Target: DUF3303 domain-containing protein from Candidatus Bathyarchaeota archaeon.

Target sequence: MRYIAFWELDMGDMAKVVEKMKTRKKRLKTVLPPHGIGGQPKGFTIFETDREQDLVDYVAHYGPELRIKVYPIWESSKTIAAWEAANK

Starting nanobody, numbered sequentially along the chain: QVQLVETGGGLVQPGGSLKLSCAASGSSVSDYFMGWYRQAPGKQRELVATMDLKDGTDSEDSVKGRFTISRDNAKNTVYLQMNSLKPEDTAVYYCNAEDWINPGEQYWGQGTQVTVSS

Predicted starting complex, target first:
């Protein structure tokens, strides 16, 4: 399953977050590495996992300094195909 | 850029032991998340064991207690000690280095074959 994670932090917590990056688990398959949104201490990453525990571990590892919102994502073509099949 | 070369694979009987080596060049192993992955025929490559920048380890449940990842910074080499080997451990074993800032930036060795058969 593919996910987008939006993350943000207060700049005073940057050193703590960087230190936590050095000890993260390598269970997520990265699709897009962490990208900042310019001029703001926030950004996003895109990754894949089939294990709920990997999501739990990801959020727990970085909290509370890094605020993370995780959403499942899929190609829009899948939504269109499902709509077409249902409206035949 | 880091280059990785695996050695130490071979044929071993069930219950036996092997020690794999991953020699790195171009960069220090202490600057990467180092890891061992394996791929059996017809299967996806899977995580075996990893070591973070603080020598913390993580491993697949099926190898916990049997496989140990270690690092020798003076030799720029990472090891996988494999004990109590089982036929299901038969695979090509790959060394991996992942950049700690850019998780998608990974470097792989060419792999070494481990065969566990009676």

All structures and binding changes here are computational predictions, not experimental observations.

## Round 1: Leu53Tyr

Q: Is the binder predicted to be weaker or stronger with Leu53Tyr?

A: Weaker. In CDR2, leucine and tyrosine both rest against the target's helical Lys22 and form a backbone-to-backbone hydrogen bond with it. These unchanged contacts do not explain the loss. The starting design remains the parent sequence, the best so far and the base for the next swap.

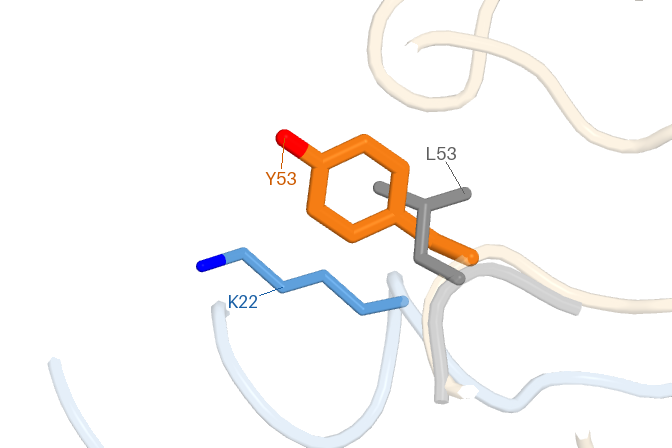
Leu53Tyr beside target Lys22, with the old side chain gray, the new one orange and target residues blue. Only one of the repeated predictions is pictured each time, with dashes for its possible hydrogen bonds; some don't hold up in repeat predictions, and the text doesn't count them.

## Round 2: Asp58Lys

Q: What is the expected binding outcome of Asp58Lys?

A: Probably diminished binding. Asp58 in CDR2 forms a salt bridge with Arg27 in a target loop, whereas lysine puts like charges together, which is presumably costly. Binder Ser59 also loses its backbone hydrogen bond to Arg27, although binder Lys54 gains contact with target Lys22. Asp58 stays.

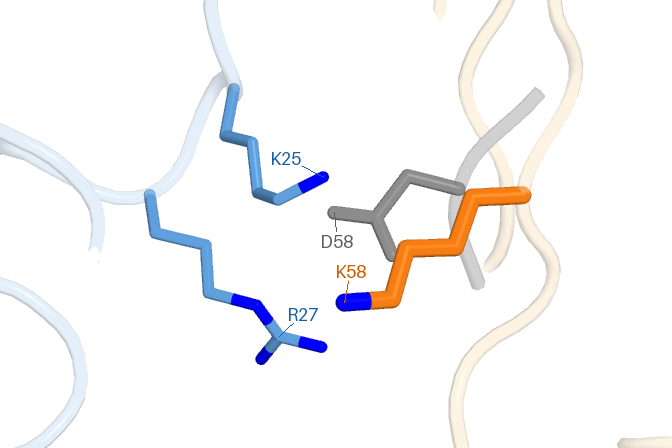
Asp58Lys with target Lys25 and Arg27.

## Round 3: Asn96Tyr

Q: Does Asn96Tyr weaken the modelled interaction between binder and target?

A: Yes, it does. Asn96 in CDR3 hydrogen-bonds to the target's Lys26, which tyrosine only grazes. Binder Thr50 loses contact with Lys26 too, and binder Asp99 loses its backbone hydrogen bond to target Arg24. The ring may be too bulky for a place that suits a small polar group. Asn96 is retained.

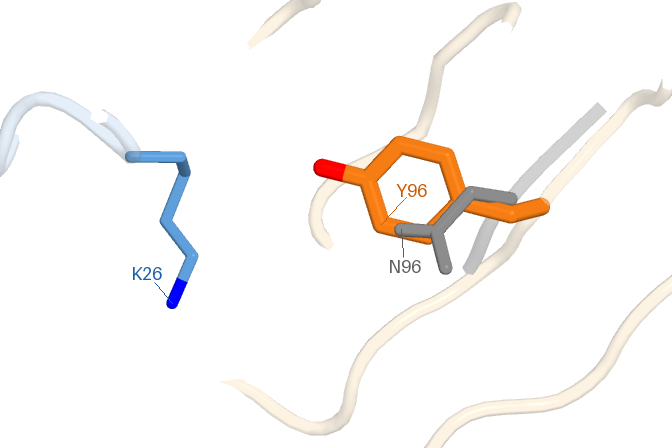
Asn96Tyr with target Lys26.

## Round 4: Asp58His

Q: True or false: relative to the parent sequence, Asp58His is predicted to favor binding.

A: False; it is predicted to disfavor binding. Histidine makes no lasting target contact, so the salt bridge to Arg27 disappears, along with binder Ser59's backbone hydrogen bond. Since mostly neutral histidine suffers as well as lysine, losing the acid seems harmful even without repulsion. The swap is dropped.

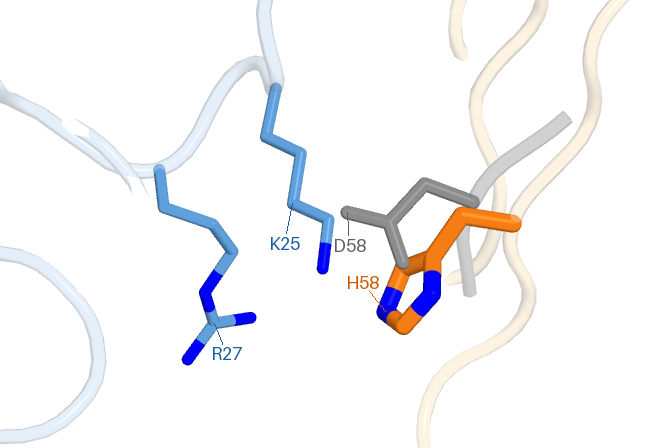
Asp58His with target Lys25 and Arg27.

## Round 5: Thr50Ser

Q: Characterise the predicted effect of Thr50Ser on binding.

A: Neutral: binding is about the same. Either CDR2 side chain lies against target Lys26, and with serine, the binder's framework Leu47 touches that lysine too. Threonine's extra methyl group appears dispensable, but the parent sequence keeps it.

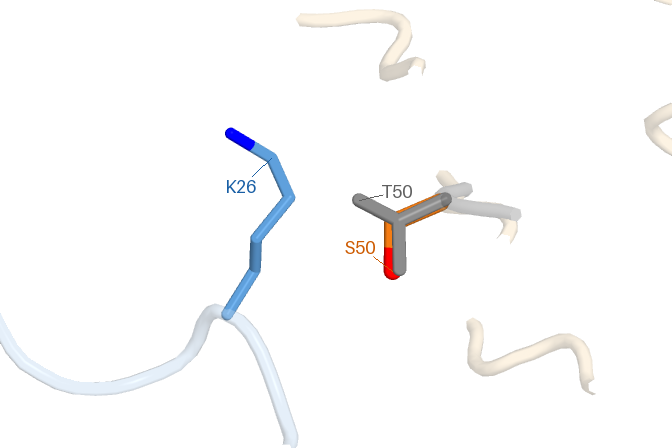
Thr50Ser with target Lys26.

## Round 6: Asp52Asn

Q: Is Asp52Asn expected to increase affinity for the target?

A: No; little change is expected. Both acid and amide sit in CDR2 against the target's helical Thr23, suggesting that this contact needs no charge. Binder Asp99's backbone hydrogen bond to target Arg24 disappears without evident cost. Asp52 remains.

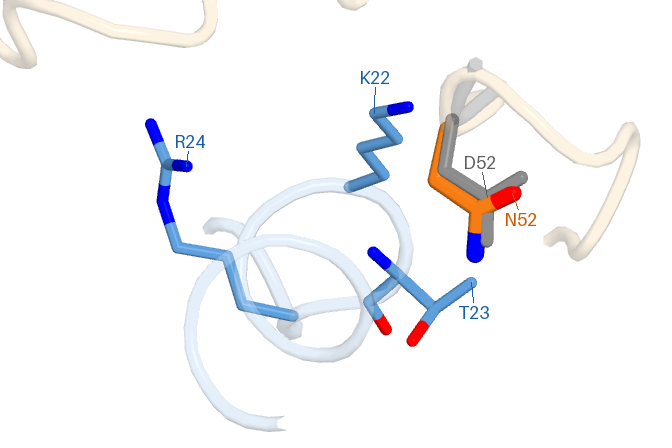
Asp52Asn with target Lys22, Thr23 and Arg24.

## Round 7: Ser59Leu

Q: Is predicted binding weaker or stronger with Ser59Leu?

A: Neither. This CDR2 position hydrogen-bonds to target Arg27 through its backbone, before and after the swap. That probably explains why a small polar side chain and a larger nonpolar one serve about equally. Ser59 stays.

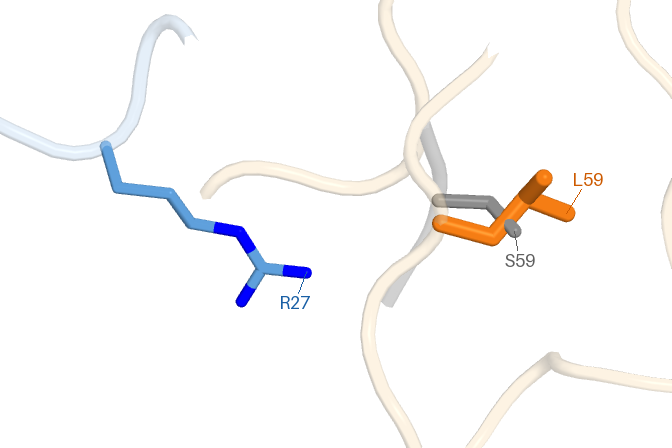
Ser59Leu with target Arg27.

## Round 8: Leu53Asp

Q: What binding outcome is expected from Leu53Asp?

A: Probably greatly diminished binding. Leucine provides packing and a backbone hydrogen bond at target Lys22, but with aspartate the binder cannot be placed reliably, so the new contacts are unknown. An acid near lysine may look attractive, yet this round and round 1 suggest a preference for a medium-sized nonpolar side chain. Leu53 is kept.

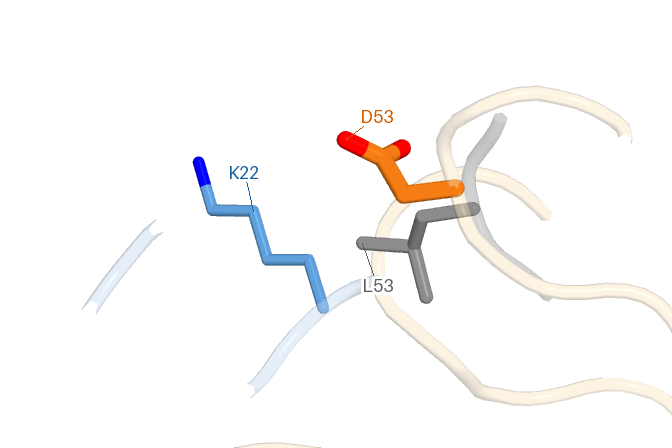
Leu53Asp with target Lys22.

## Round 9: Gln106Glu

Q: Does Gln106Glu weaken the predicted interaction?

A: No, the predicted interaction tightens. Gln106 in CDR3 has no persistent target contact, while the similarly sized glutamate forms a salt bridge with target Lys26. This new link plausibly outweighs the loss of binder Asp99's backbone hydrogen bond to target Arg24. Glu106 joins the parent sequence.

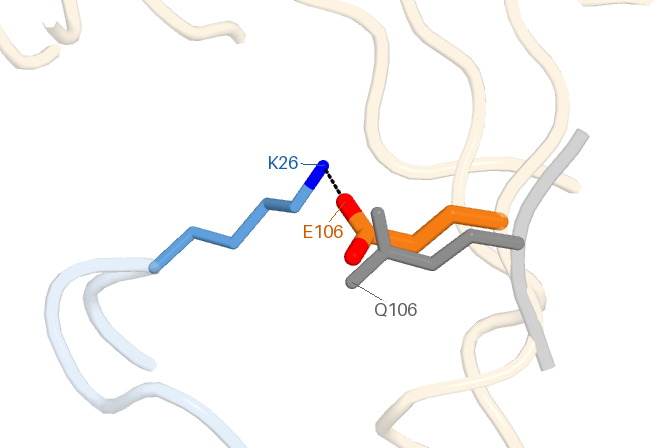
Gln106Glu with target Lys26.

## Round 10: Asp99Leu

Q: True or false: compared with the parent sequence, Asp99Leu is expected to favor binding.

A: True. At this CDR3 position, aspartate and leucine each only brush target Arg24, so the contacts leave the gain unexplained. The parent sequence now carries Leu99 alongside Glu106.

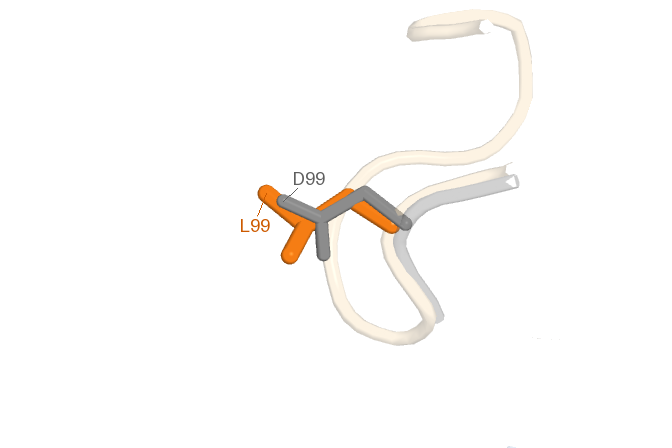
Asp99Leu, with no target residue near enough to be drawn.

## Round 11: Glu106Asn

Q: How would you characterise the computed effect of Glu106Asn?

A: Neutral: computed binding hardly changes. The salt bridge to target Lys26 becomes a hydrogen bond. Since the original glutamine made no stable contact, what seems to matter is engaging the lysine with a polar group, charged or not. Glu106 stays.

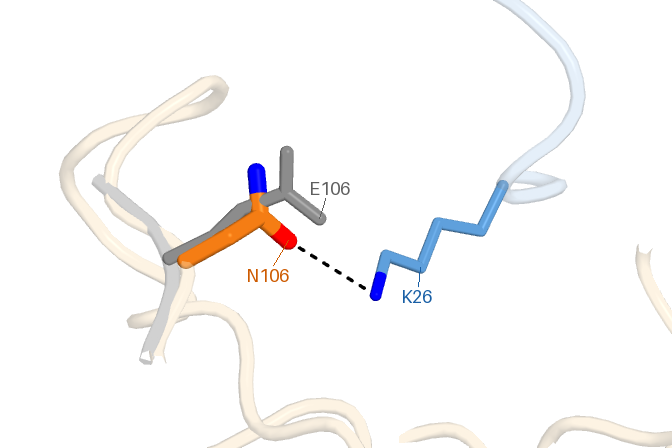
Glu106Asn with target Lys26.

## Round 12: Lys54Tyr

Q: Is Lys54Tyr expected to raise affinity?

A: No; it is expected to stay about level. Lys54 in CDR2 forms a salt bridge with Glu19 and leans on Thr23, both in the target helix. Tyrosine hydrogen-bonds to Glu19, keeps the Thr23 contact and also meets target Lys22, which may offset the lost charge pair. Lys54 is retained.

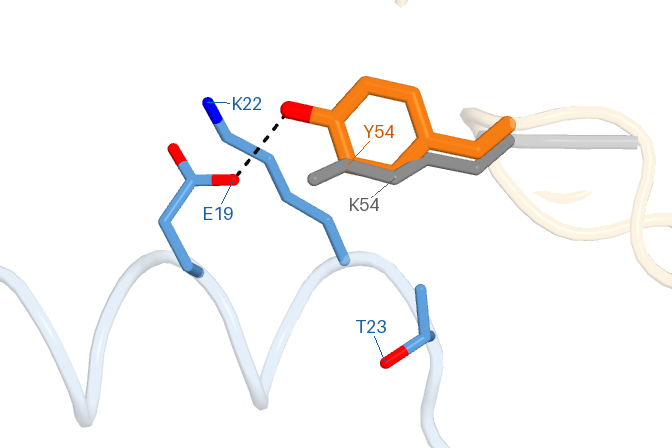
Lys54Tyr with target Glu19, Lys22 and Thr23.

## Round 13: Trp100Glu

Q: Weaker or stronger, by prediction: the binder with Trp100Glu?

A: Much weaker. Trp100 in CDR3 covers the target's helical Val18, Met21 and Lys22. Glutamate keeps the Lys22 contact and the backbone hydrogen bond to target Arg24, but leaves Val18 and Met21. Binder Leu99 gains a backbone hydrogen bond to Arg24, and binder Asn102 reaches target Pro33, yet these apparently cannot replace a large ring on a nonpolar patch. Trp100 remains.

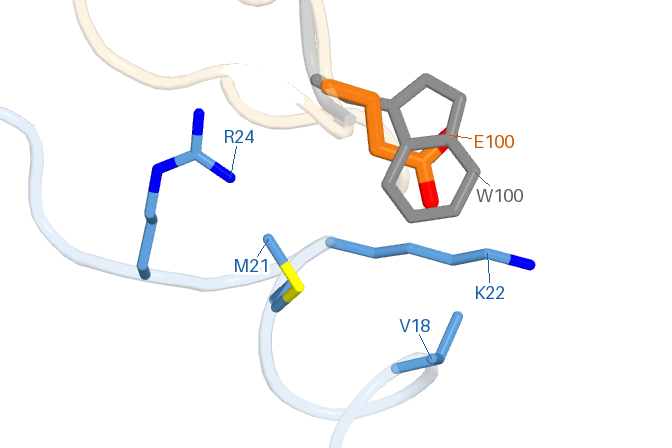
Trp100Glu with target Val18, Met21, Lys22 and Arg24.

## Round 14: Phe33Ile

Q: What is the expected outcome of Phe33Ile for binding?

A: Probably improved binding. In the parent sequence, Phe33 in CDR1 touches target Lys22 and Arg24, whereas isoleucine nestles against Arg24 and Lys26. Binder Asp58 gains contact with target Lys25, and binder Leu99 gains a backbone hydrogen bond to Arg24. The smaller, branched side chain may let the target loop settle more closely. Ile33 is carried forward.

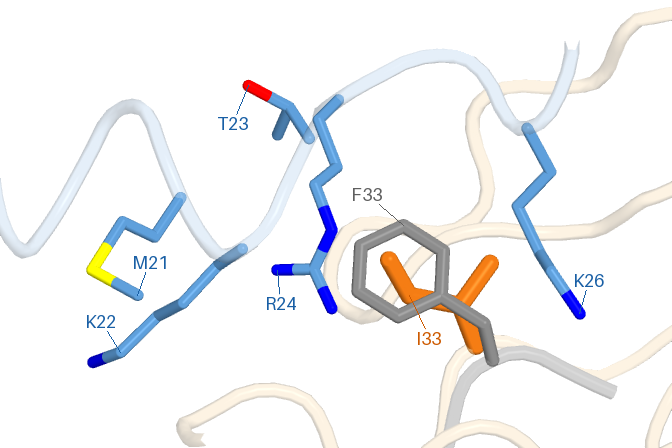
Phe33Ile with target Met21, Lys22, Thr23, Arg24 and Lys26.

## Round 15: Asp52Asn

Q: Does Asp52Asn weaken the modelled interaction in the updated parent sequence?

A: No, it is essentially unaffected. As in round 6, either side chain contacts target Thr23, so the charge again seems unimportant. Asp52 stays.

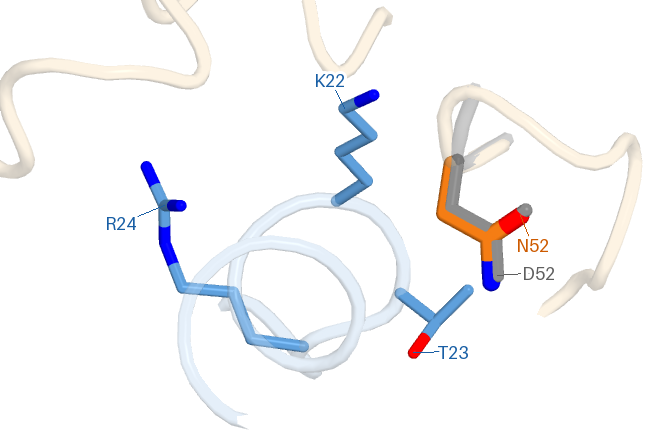
Asp52Asn with target Lys22, Thr23 and Arg24.

## Round 16: Pro103Tyr

Q: True or false: relative to the parent sequence, Pro103Tyr is predicted to favor binding.

A: False; predicted binding suffers. Pro103 in CDR3 sits against target Met21, Arg24 and Pro34. Tyrosine preserves these contacts and adds packing and a hydrogen bond with target Tyr62, while binder Leu47 gains contact with target Lys26. The contacts do not account for the decline, though proline's rigidity may help shape CDR3. Pro103 is kept.

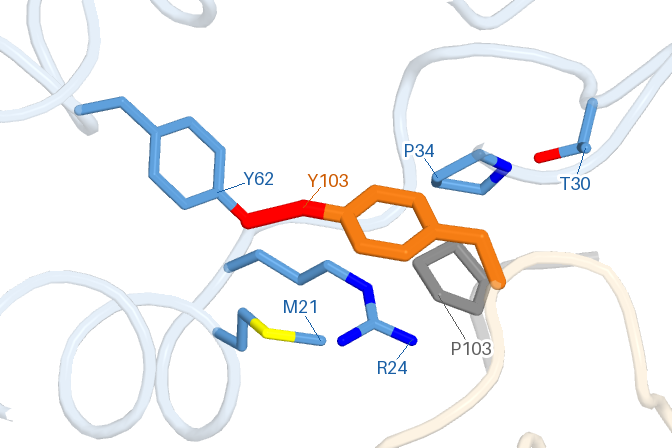
Pro103Tyr with target Met21, Arg24, Thr30, Pro34 and Tyr62.

## The resulting design

The best design combines Phe33Ile, Asp99Leu and Gln106Glu. It is predicted to bind far better than the starting nanobody, with a confidently modelled interface.

Final sequence: QVQLVETGGGLVQPGGSLKLSCAASGSSVSDYIMGWYRQAPGKQRELVATMDLKDGTDSEDSVKGRFTISRDNAKNTVYLQMNSLKPEDTAVYYCNAELWINPGEEYWGQGTQVTVSS

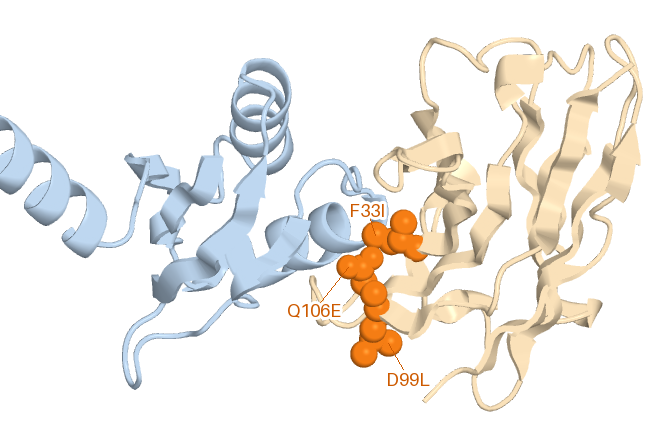
The whole final complex, with the target pale blue, the binder pale orange and side chains that differ from the start as orange spheres.

## What this target wants

The predictions favor hydrophobic cover for the target helix. Binder Trp100 supplies a large ring over Val18, Met21 and Lys22, and Leu53 a medium-sized nonpolar side chain against Lys22. Rigid Pro103 lies beside Met21, Arg24 and Pro34.

Along the target's positively charged loop, they favor acidic or polar partners: binder Asp58 for Arg27, and Asn96 plus glutamate or asparagine at 106 for Lys26. Binder Glu98, never varied, also forms a salt bridge with Arg24 in the final model. Isoleucine is preferred to phenylalanine at binder position 33, and leucine to aspartate at 99, the latter for unclear reasons. Binder positions 50, 52, 54 and 59 tolerate the alternatives tried.

The predictions argue against acids at binder positions 53 and 100, giving up the acid at 58, and tyrosine at 53, 96 or 103. Neither an opposite charge nearby nor extra contact guarantees better predicted binding.